This site on 6,7-dimethyl-8-ribityllumazine synthase, from an unclassified Candidatus Pelagibacter, poses a mixed chemical problem. Its largely helical surface sets oily side chains among lysines and amides, so an antibody must cover the former without stranding the latter. All structures and changes in binding here come from computation, not measurement.

Target: MKKNCLIVISNFYQVISNNLLKGTIKILNDNKIKYDLRIVDGCFEIPQLVNILLKRKKYSFCVVLGCIIKGQTPHFSLLSKTVINEIMQISVKYSCPIGYGIISCINKKQAIIRSSGKKNKGAEATKAAISILKNI

Starting antibody Fv: VH: QVQLVQSGAEVKKPGSSVKVSCKASGGSFSDAATGWVRQAPGQGLEWMGVISDYFEIKDYPQRFQGRVTITADESTATAYMELRSLRSDDTAVYYCARIPLGEDFFGFYDYWGQGTLVTVSS VL: DIQMTQSPSSLSASVGDRVTITCRASDMILNNLNWYQHKPGEAPKLLIYSAKKLHTGVPSRFSGSGSGTDFTLTINNLQPEDFATYYCQQGGLTLLSFGGGTKVEIK

Numbering is sequential along each chain, not by antibody convention. Initially, the heavy chain lies against the target's Lys108 to Ile113, while the light chain reaches from Asn11 to Ile39.

## Variant 1

With heavy-chain Asp104→Thr and light-chain Leu30→Phe and Asn32→Arg, the variant is probably a far weaker binder than the start. Light-chain Leu30 originally rests on the target's Leu21 and Ile39, and Asn32 on its Asn18; heavy-chain Asp104 only grazes its Lys108. No reliable pose emerges, so crowding by the larger side chains is conjecture.

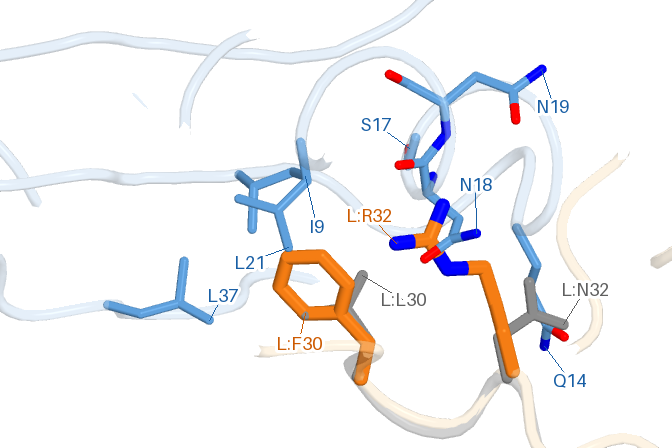
Light-chain Leu30→Phe and Asn32→Arg, overlaid on the earlier pose near target Asn18, Leu21 and Leu37, with old side chains gray, new ones orange and target residues blue. In every panel, a dashed line is a polar contact in that particular model; the discussion ignores those that don't recur across predictions.

## Variant 2

After heavy-chain Leu101→Ile and Phe106→Gln and light-chain Thr94→Ile, the predicted grip is looser than before. Heavy-chain residue 101 loses its backbone hydrogen bond to the target's Lys108, while 106 stays peripheral. Light-chain Ile94 keeps a backbone bond to the target's Lys22 and adds packing on Ser116, apparently too little compensation.

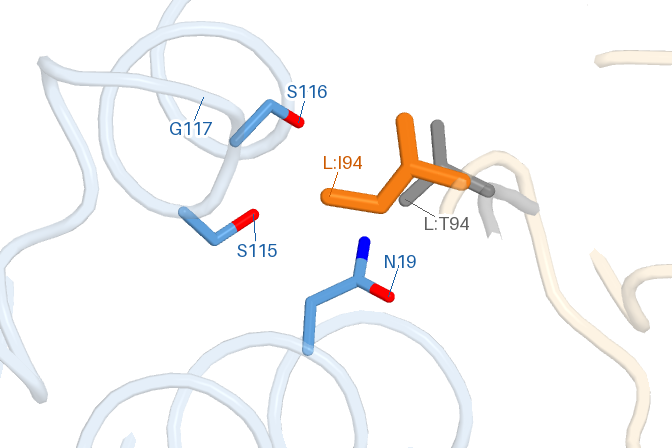
Light-chain Thr94→Ile beside target Asn19, Ser115 and Ser116.

## Variant 3

The model suggests that light-chain Asp27→Tyr, Leu30→Ser and Lys53→Arg greatly hinder recognition. Tyr27 lies against the target's Leu21 and Ile25 but forfeits aspartate's hydrogen bonds to Asn29 and Tyr35. Light-chain Ser30 exchanges hydrophobic packing for a bond to the target's Asn11, and position 53 remains uninvolved. Either loss could be costly.

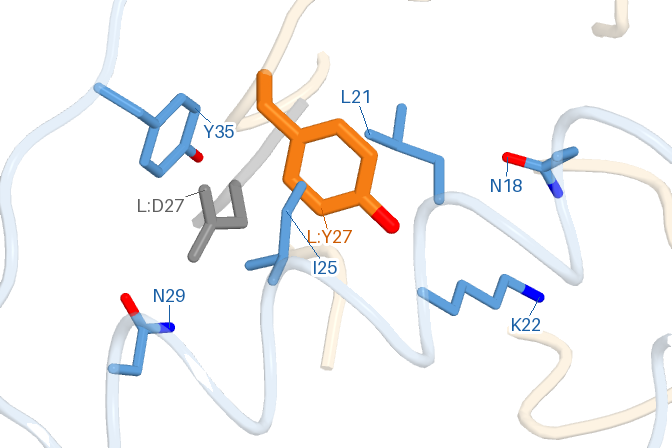
Light-chain Asp27→Tyr near target Ile25, Asn29 and Tyr35.

## Variant 4

With heavy-chain Tyr54→Leu and light-chain Gly91→Pro, the modelled complex seems more loosely bound. Leu54 preserves the backbone bond to the target's Lys109, and Pro91 gains one to its Lys22. These contacts do not explain the decline.

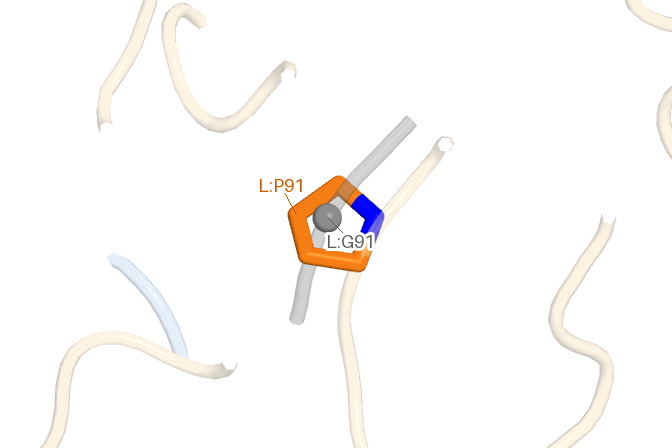
Light-chain Gly91→Pro, with no target residue near enough to draw.

## Variant 5

My guess is that heavy-chain Phe105→Trp and light-chain Gly92→Leu weaken binding sharply. Phe105 sits among the target's Val15, Ile16, Lys108 and Ile112, while Gly92 skims its Val15. The variant cannot be placed with confidence; there may be no room for the added bulk.

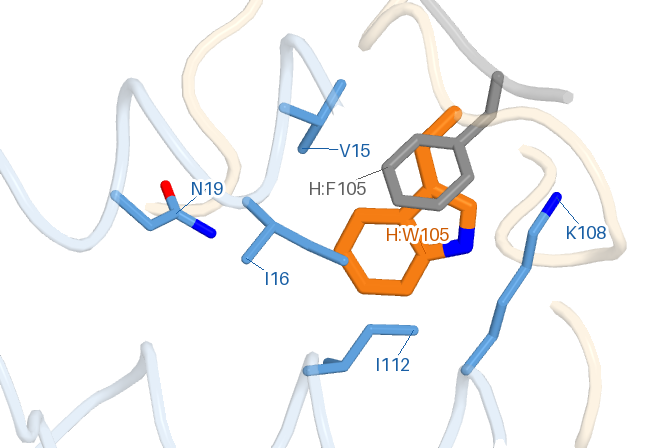
Heavy-chain Phe105→Trp among target Val15, Ile16, Lys108 and Ile112.

## Variant 6

Heavy-chain Phe55→Leu with light-chain Gln90→Met and Leu95→Ile probably makes a much weaker binder. Leu55 still covers the target's Lys109 and Ile112, adding Lys108. However, light-chain Met90 cannot reproduce glutamine's hydrogen bond to the target's Lys22, and light-chain Ile95 drifts out of contact. The bonds from light-chain Thr94 to that lysine and Asp27 to the target's Tyr35 also vanish, suggesting wider disruption.

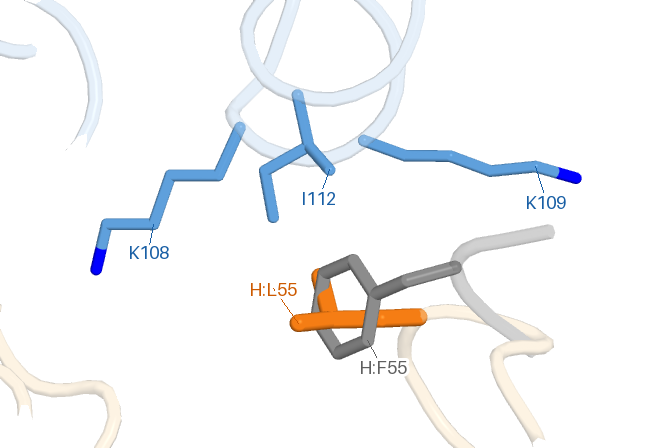
Heavy-chain Phe55→Leu against target Lys108, Lys109 and Ile112.

## Variant 7

The expected grip loosens with heavy-chain Glu56→Asp and light-chain Asn31→Tyr and Leu33→Val. Asp56 stays on the target's Ile113 and gains a salt bridge to Lys119. Light-chain Tyr31 loses asparagine's hydrogen bond to the target's Asn11, which may outweigh that gain; position 33 has no lasting contact either way.

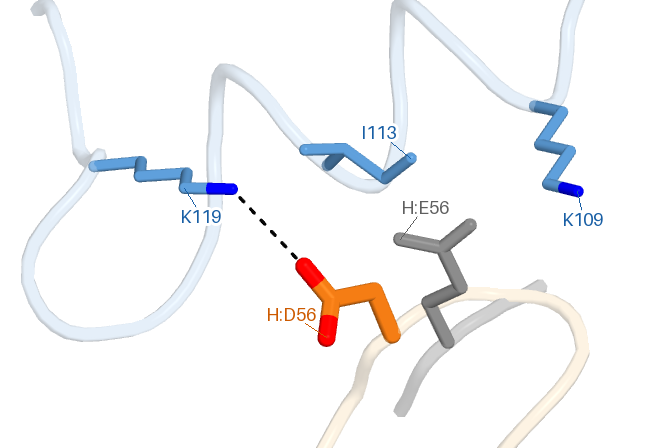
Heavy-chain Glu56→Asp near target Ile113 and Lys119.

## Variant 8

The model suggests that heavy-chain Glu103→Tyr and light-chain Met28→Ile and Gly92→Thr severely hinder recognition. Beforehand, Glu103 makes a backbone bond to the target's Lys108 and Met28 leans on its Leu37; afterward, no dependable pose is found. Both replacements of light-chain Gly92 accompany this failure, hinting that its small size or flexibility matters.

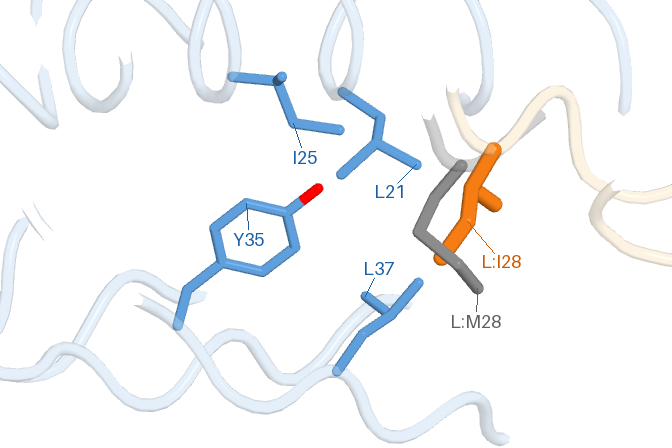
Light-chain Met28→Ile near target Ile25, Tyr35 and Leu37.

## Variant 9

With heavy-chain Phe105→Leu and light-chain Asn32→Asp, the modelled complex seems more tightly bound, and this becomes the working design. Leu105 retains the target's Val15, Ile16 and Ile112 while releasing Lys108; Asp32 stays against its Asn18. Light-chain Met28 and Leu30 gain backbone bonds to the target's Tyr35 and Asn18, respectively. A smaller hydrophobe may let the antibody settle closer, though either swap could be responsible.

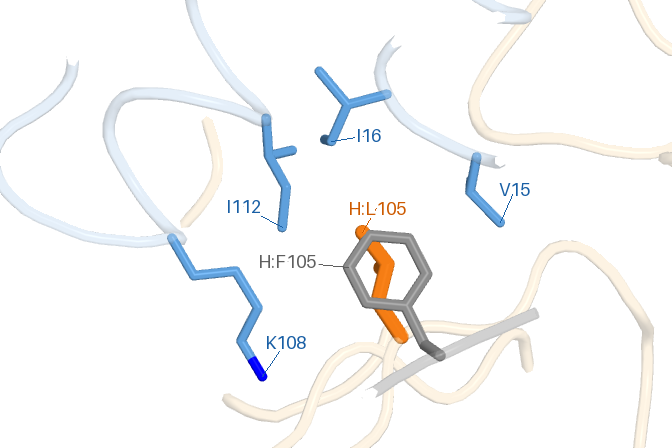
Heavy-chain Phe105→Leu beside target Val15, Ile16 and Ile112.

## Variant 10

My guess is that light-chain Leu30→Phe and Leu93→Lys weaken binding drastically. In the working design, Leu30 nestles among the target's Ile9, Ser17, Asn18, Leu21 and Ile39, and Leu93 covers its Val15, Asn19 and Ile112. The variant has no trustworthy pose. A ring may overfill the first hollow, while lysine would bring charge onto a largely oily patch.

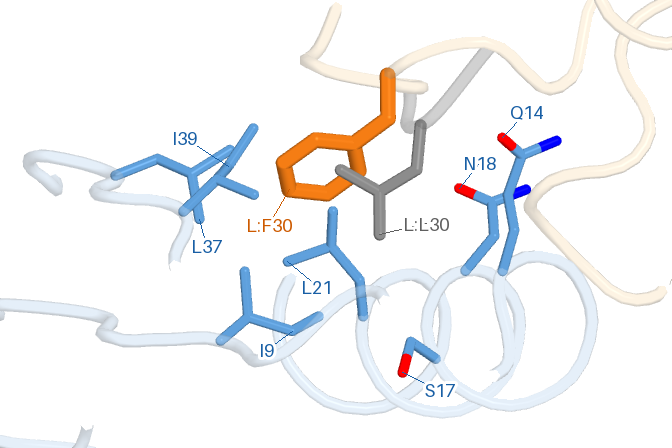
Light-chain Leu30→Phe, overlaid on the earlier pose among target Ile9, Leu21 and Ile39.

## Variant 11

Versus the working design, heavy-chain Tyr54→Ala and Gly107→Ala with light-chain Asp32→Arg probably give a far weaker binder. Before the swaps, Tyr54 packs against and backbone-bonds to the target's Lys109, Gly107 brushes its Val15, and Asp32 meets its Asn18. Again no pose is convincing. Light-chain Arg32, shared with variant 1, may be too long or wrongly charged for this lysine-rich target.

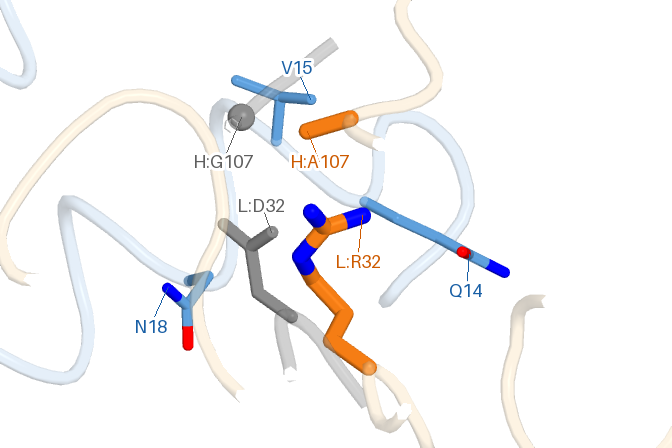
Light-chain Asp32→Arg and heavy-chain Gly107→Ala near target Gln14, Val15 and Asn18.

## Variant 12

With heavy-chain Tyr54→Gly and Ile99→Leu and light-chain Leu93→Ile, the predicted grip is tighter, and all three carry forward. Gly54 keeps the backbone bond to the target's Lys109, so the ring appears dispensable. Light-chain Ile93 preserves leucine's contacts, and heavy-chain 99 remains off the target. New backbone bonds from light-chain Thr94 and Leu95 to the target's Asn19 and Lys22, respectively, suggest better loop seating, as does heavy-chain Leu101 settling on the target's Ile112.

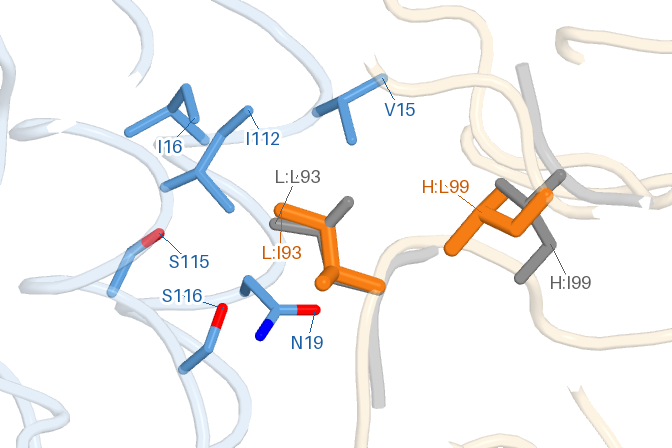
Light-chain Leu93→Ile and heavy-chain Ile99→Leu, with target Val15, Asn19 and Ile112.

## Variant 13

The model suggests that heavy-chain Lys58→Glu and Phe108→Tyr with light-chain Leu95→Gly enhance recognition, making this the working design. Neither heavy-chain position touches the target steadily, and Gly95 surrenders leucine's packing and backbone bond at the target's Lys22. The benefit may be indirect: light-chain Asp32 now hydrogen-bonds to the target's Gln14 and Asn18 and presses against Val15.

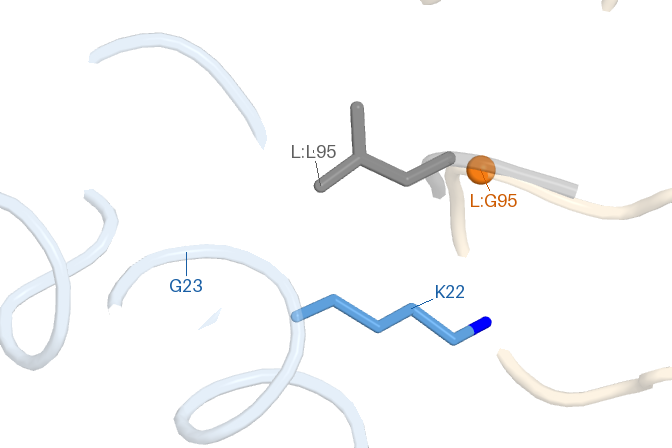
Light-chain Leu95→Gly beside target Lys22 and Gly23.

## Variant 14

With heavy-chain Leu101→Ile and light-chain Leu30→His and Gly95→Asp, the modelled complex seems more loosely bound. Ile101 and Asp95 gain backbone bonds to the target's Lys108 and Lys22, respectively. But light-chain His30 touches only the target's Asn11 and Ile39, abandoning most of leucine's hollow, and light-chain Asp27 and Met28 lose their bonds to the target's Tyr35. The polar ring plausibly unseats this loop.

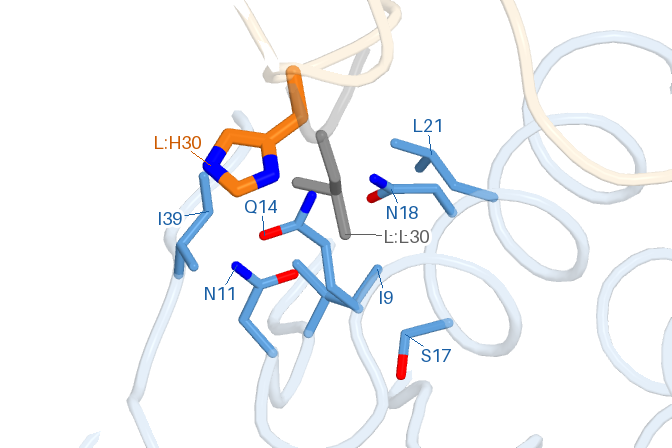
Light-chain Leu30→His among target Ile9, Asn11, Leu21 and Ile39.

## Variant 15

My guess is that heavy-chain Leu105→Ile and light-chain Ile29→Val leave binding about unchanged, so neither is kept. Ile105 holds the target's Val15 and Ile112 and trades Ile16 for Lys108, apparently an even exchange. Light-chain residue 29 still only skims the target's Asn18.

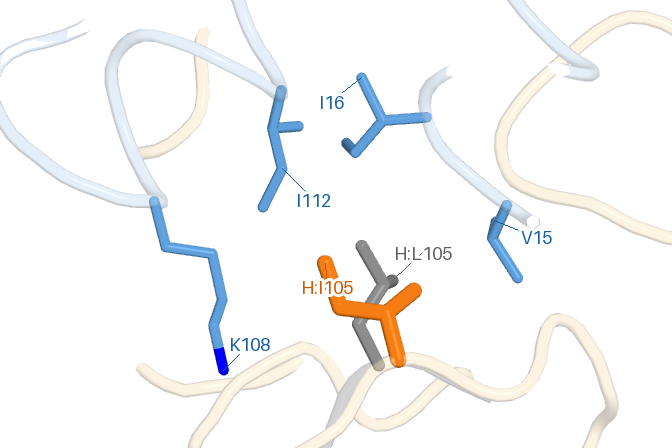
Heavy-chain Leu105→Ile among target Val15, Ile16, Lys108 and Ile112.

## The resulting design

Variant 13, which includes the swaps from variants 9 and 12, is best overall. It has a confidently modelled interface and far stronger predicted binding than the start.

Final antibody Fv: VH: QVQLVQSGAEVKKPGSSVKVSCKASGGSFSDAATGWVRQAPGQGLEWMGVISDGFEIEDYPQRFQGRVTITADESTATAYMELRSLRSDDTAVYYCARLPLGEDLFGYYDYWGQGTLVTVSS VL: DIQMTQSPSSLSASVGDRVTITCRASDMILNDLNWYQHKPGEAPKLLIYSAKKLHTGVPSRFSGSGSGTDFTLTINNLQPEDFATYYCQQGGITGLSFGGGTKVEIK

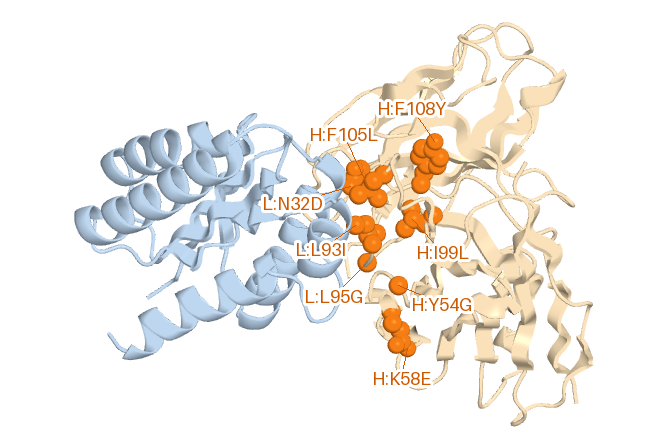
The final complex, with the target pale blue, the antibody pale orange and side chains changed from the start as orange spheres.

## What this target wants

The predictions favor medium-sized aliphatic side chains on the oily patches: leucine at light-chain 30 for the target's Ile9, Leu21 and Ile39, and leucine or isoleucine at heavy-chain 105 and light-chain 93 around its Val15 and Ile112. Heavy-chain Phe55, Ile57 and Leu101 complete the cover of that isoleucine.

Around these patches they favor polar partners: light-chain Asp27 for the target's Asn29 and Tyr35, light-chain Asp32 for its Gln14 and Asn18, and light-chain Gln90 for its Lys22. Heavy-chain Glu56 reaches the target's Lys119 in the final model, while heavy-chain 54, 102 and 103 hold the target's Lys108 and Lys109 through backbone bonds.

The predictions disfavor rings or serine at light-chain 30, arginine at 32, added bulk at 92 and lysine at 93, as well as tryptophan at heavy-chain 105. Since every swap comes with others, these preferences remain inferences, best supported where they recur.